# A minibinder against sulfur reduction protein DsrE

The binder covers a largely helical surface of DsrE from Pseudomonadota, where lysines and arginines lie among acidic, polar and a few hydrophobic side chains. It is a 68-residue minibinder that meets this surface mainly with its second and third helices. All structures here are predicted, and every effect on binding is computed from them rather than measured.

Target sequence: MQRFILAFLFLSLGCLFTNAQAEKLNDTAALSGLHDAKAVFLVNMRNPAAVDHLVRVIGLTRKQLLQQKVTPHFIVVFIGPDVAFLTKDRRGIPYTEERDIAGIQGEILKLSHKGIQFQACGVALHGMDVSPSMLIPSVTPVESGFISTIAYQEKGYALVPVY

Starting binder: MSVEEIFEQADKVEYLIDNGYDVSEYADEFQDYQYYLLFLMQQGRTDELEEAWNRLDEAFDAVIAATQ

In silico complex, binder last:
């Protein structure tokens, strides 16, 4: 009769073990011999939640490079419907998107002060019926996002496409 | 890990910096907190998560600057 009680106690004790810890990842192989990381991010996105996430990950990537003694030089070029999230006027925006757009703009402001350059393609602005004067101050309108990405690659910037 | 832990550890690290202690070991911890917040924010934004992100972002910058 007591044999079932002892078996239950052993089973309950076995359930207390936590058996997994994540391995710590690193970038050592990719960064070996690198002192500067120059990147132009070419962004073509429709979902404001995804744009907010991307901008935060770009900021994290910047910190990770600095932590590993690599100096980041980042340009972010918006060429898609995402340029509509970069405007001062938010009237008519659904409540669920309003928080995402506020997050995008807050992060862009912070990261621009840390030396990341943010650009909006004039072709995309025209296609979205957005005046360049309506952009938040931390975003620079350029005539062509493609010309920017070509020019920065000619200056040794790596292309990072995000769509 | 928890959002409250992020605030506590950010306050602790800033105290350590202000008093001249080495904080280099906290960089990995703060990176893990940023991954955690990114995961939570994808599931739904709150003012608490945004506040935690801003607090952590500032503290992590301070760790990086102190270890340059």

Each round makes substitutions in the template, meaning the best design so far.

Round 1. The binder carrying L38→Y is predicted to fall far short of the template in binding and is dropped. On helix 2, the leucine rests against target H53 and R56. Tyrosine keeps H53 but trades R56 for V57 and L60, while binder Q31 loses target Q64 and binder Y35 loses target L60. The larger ring probably displaces its neighbours.

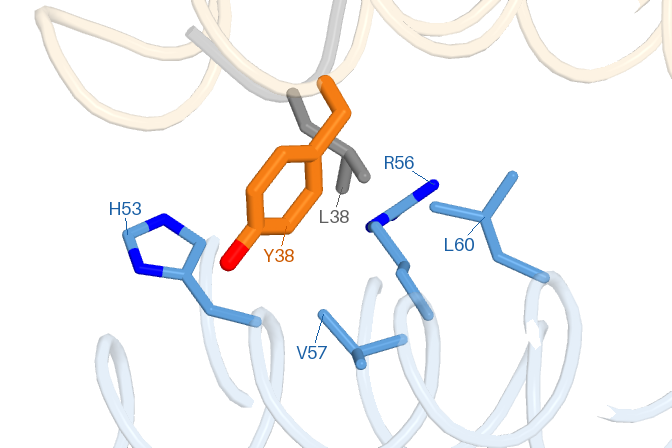
L38→Y, with the old side chain gray, the new one orange, and target H53, R56, V57 and L60 blue. The close-ups each come from a single predicted structure, whose polar contacts are dashed; the text counts only contacts that most of the models share.

Round 2. The D28→E + D32→N variant shows essentially unchanged predicted binding, so the template stays. On helix 2, position 32 gives up its salt bridge to target K24, while position 28, already touching that lysine, gains one. One ion pair may simply replace the other.

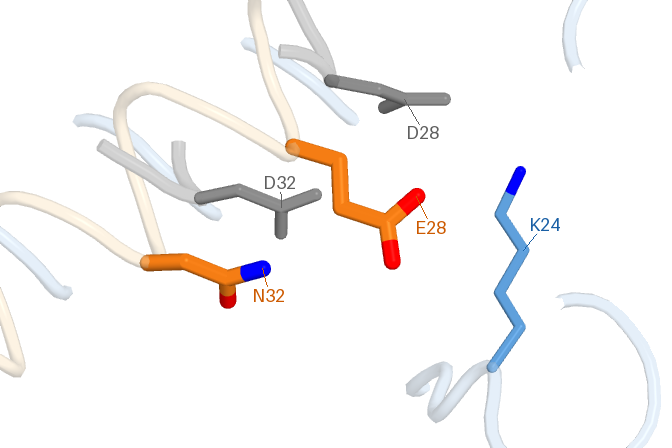
D28→E + D32→N beside target K24.

Round 3. With E58→D + F60→Y, the binder is expected to associate more readily, and it becomes the template. On helix 3, the ring at 60 still lies against target K63, and its new hydroxyl hydrogen-bonds to target Q67. Position 58, previously without a steady partner, grazes target K110, and binder D61 gains a salt bridge to target R62. The hydroxyl is a plausible contributor, but neither substitution is tested alone.

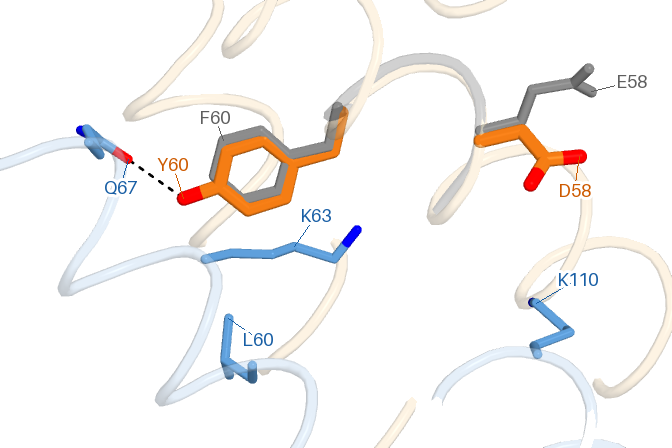
E58→D + F60→Y with target L60, K63, Q67 and K110.

Round 4. In the model, M41→V + I64→Q seems to bind far less strongly than the template and is discarded. Valine keeps methionine's contact with target R56. Glutamine replaces isoleucine's packing against target K63 and L66 with hydrogen bonds to the K63 backbone and Q67. Binder Y60 and Q31 lose their bonds to target Q67 and Q64, respectively. The new polar contacts may be poor compensation for nonpolar packing.

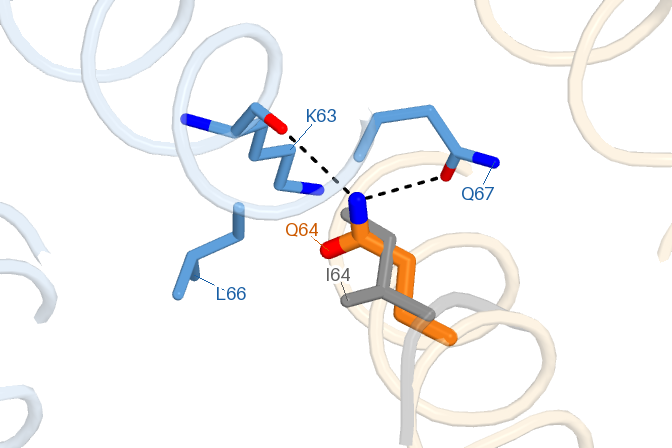
I64→Q with target K63, L66 and Q67.

Round 5. The binder carrying R45→Q + E50→R underperforms the template by a wide margin in predicted binding and is set aside. Binder loop residue R45 pairs with target D52 and D100, and binder E50 with target R56. These salt bridges vanish, leaving glutamine hydrogen-bonded to D52 and the new arginine to the backbone of target R99. Lost charge pairing is the likely cost.

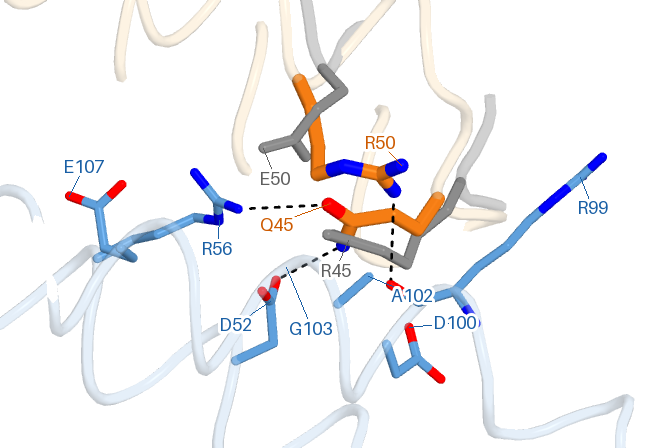
R45→Q + E50→R among target D52, R56, R99, D100 and E107.

Round 6. The D61→T + Q68→R variant shows reduced predicted binding and is not kept. Binder D61 forms salt bridges with target R62, K63 and K114, whereas threonine only hydrogen-bonds to K114. At the binder's C terminus, arginine loses glutamine's bond to the target L66 backbone and just brushes K69. Both changes make the binder more positive near basic target residues, which is probably unfavorable.

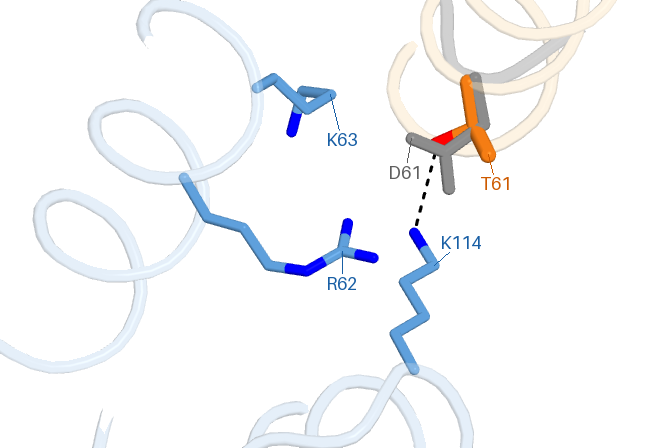
D61→T with target R62, K63 and K114.

Round 7. With Q31→L + N54→K, the binder is expected to associate about as readily as the template, which stays. Leucine touches target Q64 without glutamine's hydrogen bond, and lysine loses asparagine's bond to target K110. Those bonds may be dispensable, or offset by gains such as a salt bridge from binder D58 to K110.

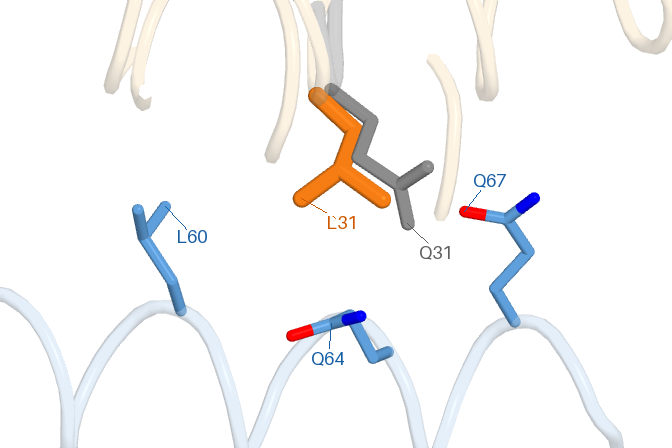
Q31→L with target L60, Q64 and Q67.

Round 8. The modelled D28→E + M41→D variant appears to bind less strongly and is dropped. Position 28 keeps its salt bridge to target K24 but loses a hydrogen bond to target Q67. At 41, packing against target R56 gives way to a carboxylate near target D52. Since E28 is tolerated in round 2, albeit in another pairing, suspicion falls on this repulsion and lost packing.

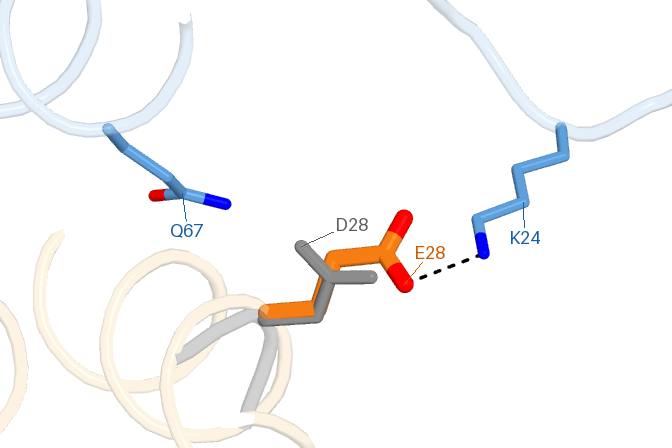
D28→E with target K24 and Q67.

Round 9. The binder carrying I64→A + Q68→W is predicted to bind far less well than the template and is discarded. Alanine cannot reach target K63 and L66 as isoleucine does. Tryptophan lies against target L66 and Q67 but forfeits glutamine's bond to the L66 backbone, and binder T67 loses target K69. As in round 4, removing the isoleucine may be costly.

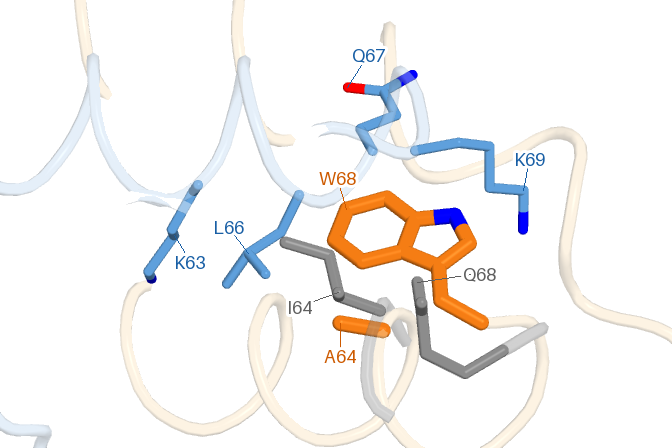
I64→A + Q68→W with target K63, L66, Q67 and K69.

Round 10. The T46→S + E48→R variant shows improved predicted binding and becomes the template. Neither original residue has a steady target partner. Serine, in the loop, only skims target R99, the arginine on helix 3 makes no lasting contact, and binder R45 loses its packing against target D100. The contacts do not explain the gain.

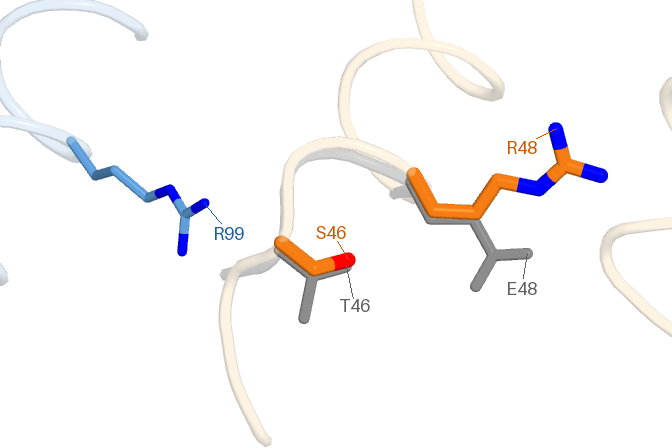
T46→S + E48→R with target R99.

Round 11. With W53→K + I64→E, the binder is expected to associate far less readily, and the template stays. Binder W53 lies against target R56 and E107, hydrogen-bonding to the latter, while binder I64 covers target K63 and L66. The variant cannot be placed reliably, so its contacts are unknown. Swapping both hydrophobic side chains for charged ones plausibly removes important packing.

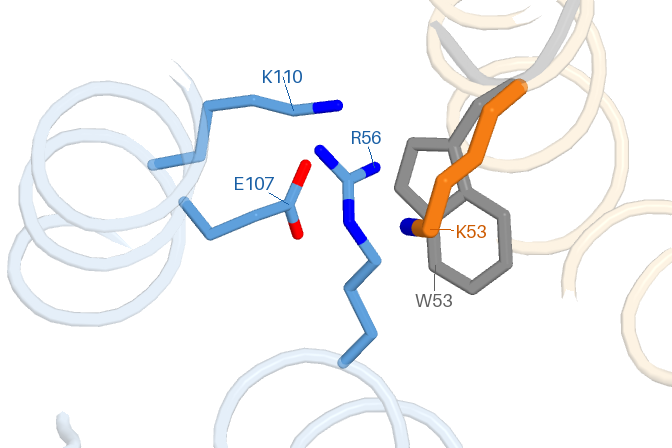
W53→K laid onto the template's pose, with target R56, E107 and K110.

Round 12. The prediction suggests that D61→W binds far less strongly, and it is dropped. Again no dependable pose emerges. Tryptophan cannot reproduce aspartate's salt bridges to target R62, K63 and K114, so lost charge, added bulk or both are likely responsible.

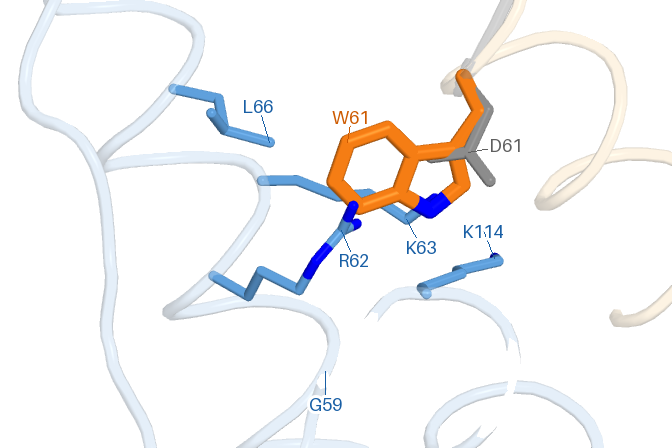
D61→W laid onto the template's pose, with target G59, R62, K63, L66 and K114.

Round 13. The binder carrying L38→E + D47→Q falls far behind the template in predicted binding and is not kept. Glutamate retains leucine's contacts with target H53 and R56, adding a hydrogen bond to H53, but loses V57. Glutamine at 47 gives up the salt bridge to target R99. Either that loss or a charge placed in a partly nonpolar site could account for the decline.

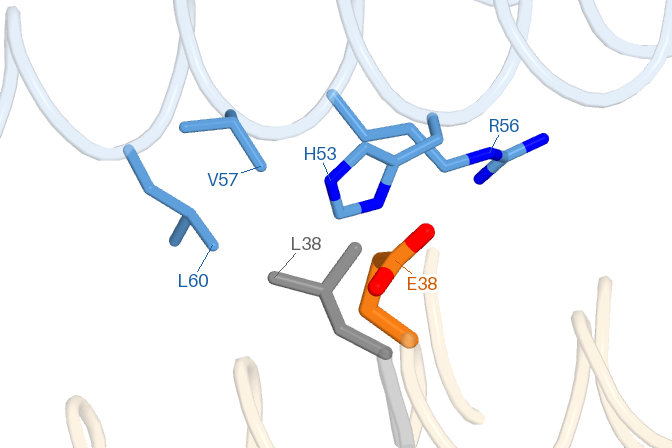
L38→E with target H53, R56, V57 and L60.

Round 14. The N54→D + D61→E variant shows little change in computed binding, so the template stays. At 54, a hydrogen bond to target K110 becomes a salt bridge, perhaps offset by repulsion from target E107. Glutamate at 61 loses target K63 but still pairs with R62 and K114, suggesting that either acid can serve here.

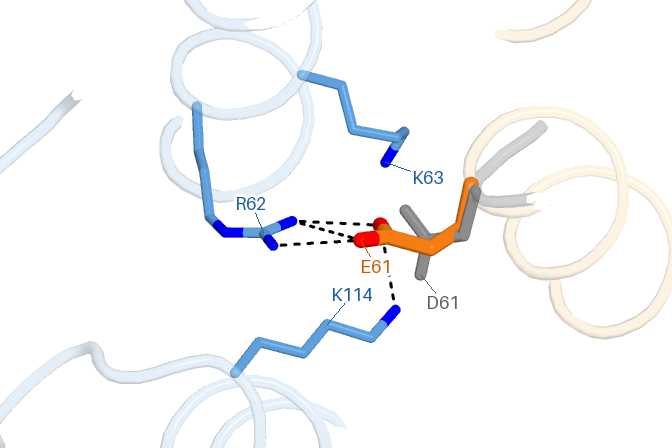
D61→E with target R62, K63 and K114.

Round 15. With Q34→S, the binder is predicted to associate more readily, and it becomes the template. On helix 2, glutamine touches target L60 and K63, whereas serine touches only L60. Binder D57 also no longer sits close to the like-charged target E107. The smaller side chain may ease crowding around K63 and let helix 3 settle.

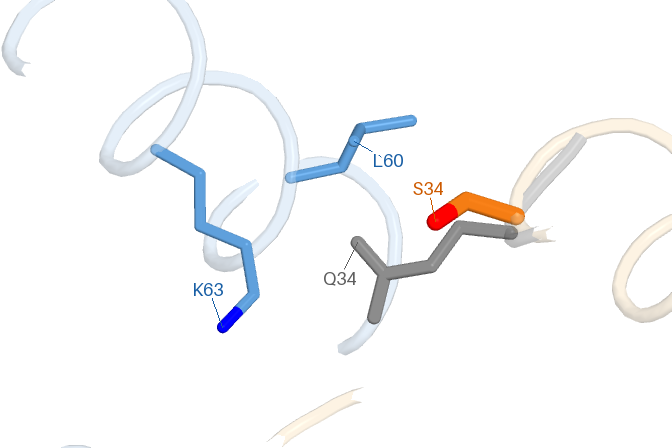
Q34→S with target L60 and K63.

Round 16. As modelled, Y60→W + Q68→F seems to bind less strongly and is set aside. Tryptophan keeps tyrosine's contacts and adds packing against target L60 and Q67, while phenylalanine exchanges the bond to the target L66 backbone for contact with Q67. Binder D28, S34 and L38 lose contacts with target Q67, L60 and V57, respectively, so the extra bulk may unsettle helix 2.

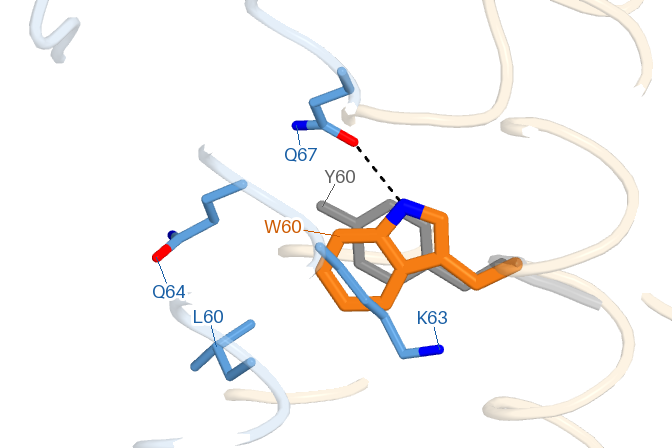
Y60→W with target L60, K63, Q64 and Q67.

Round 17. The binder carrying Y35→F + E50→D roughly matches the template in predicted binding and is not adopted. Phenylalanine stays against target L60 without tyrosine's hydrogen bond to target Q64. The shorter acid at 50 switches its salt bridge from target R56 to R99 and moves clear of E107. Ring packing and an ion pair both survive, which may suffice.

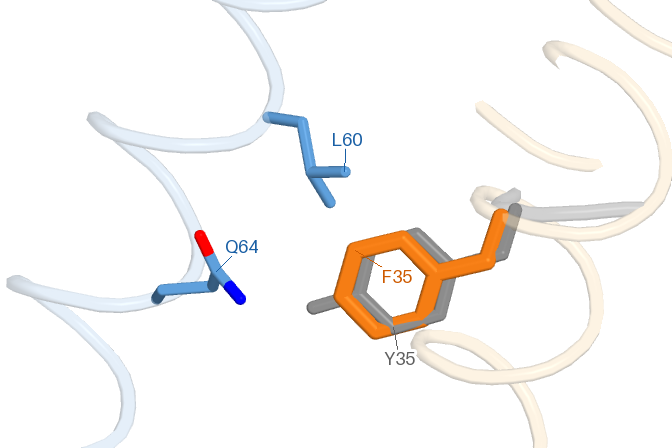
Y35→F with target L60 and Q64.

The best design is the template from round 15, carrying Q34→S + T46→S + E48→R + E58→D + F60→Y. Its interface is modelled with confidence, and its predicted binding is far better than the starting binder's.

Final binder: MSVEEIFEQADKVEYLIDNGYDVSEYADEFQDYSYYLLFLMQQGRSDRLEEAWNRLDDAYDAVIAATQ

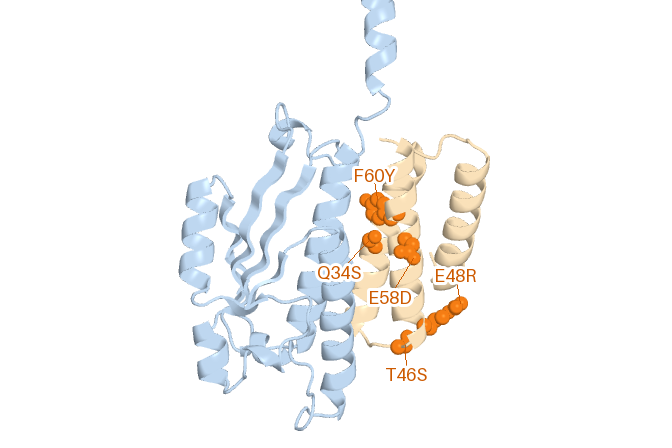
The final complex, with the target pale blue, the binder pale orange, and side chains that differ from the start as orange spheres.

The predictions favor a binder that matches this target's charges locally. The clearest case is an acid at binder position 61, facing target R62, K63 and K114, beside the untested binder D57. Paired substitutions also support keeping binder R45 against target D52 and D100, and acids at binder 47 and 50 near target R99 and R56.

For packing, the predictions favor leucine at binder 38, a small serine at 34 and a ring at 35. Binder M41, W53, Y60 and I64 also look worth keeping, though each is varied only alongside another position, and S46 with R48 helps for no evident reason. Hydrogen bonds from binder 31, 35 and 54 appear negotiable. The changes to avoid are large rings at 38 or 61, loss of the acid at 61, small or polar residues at 64, and charges in place of the hydrophobic contacts.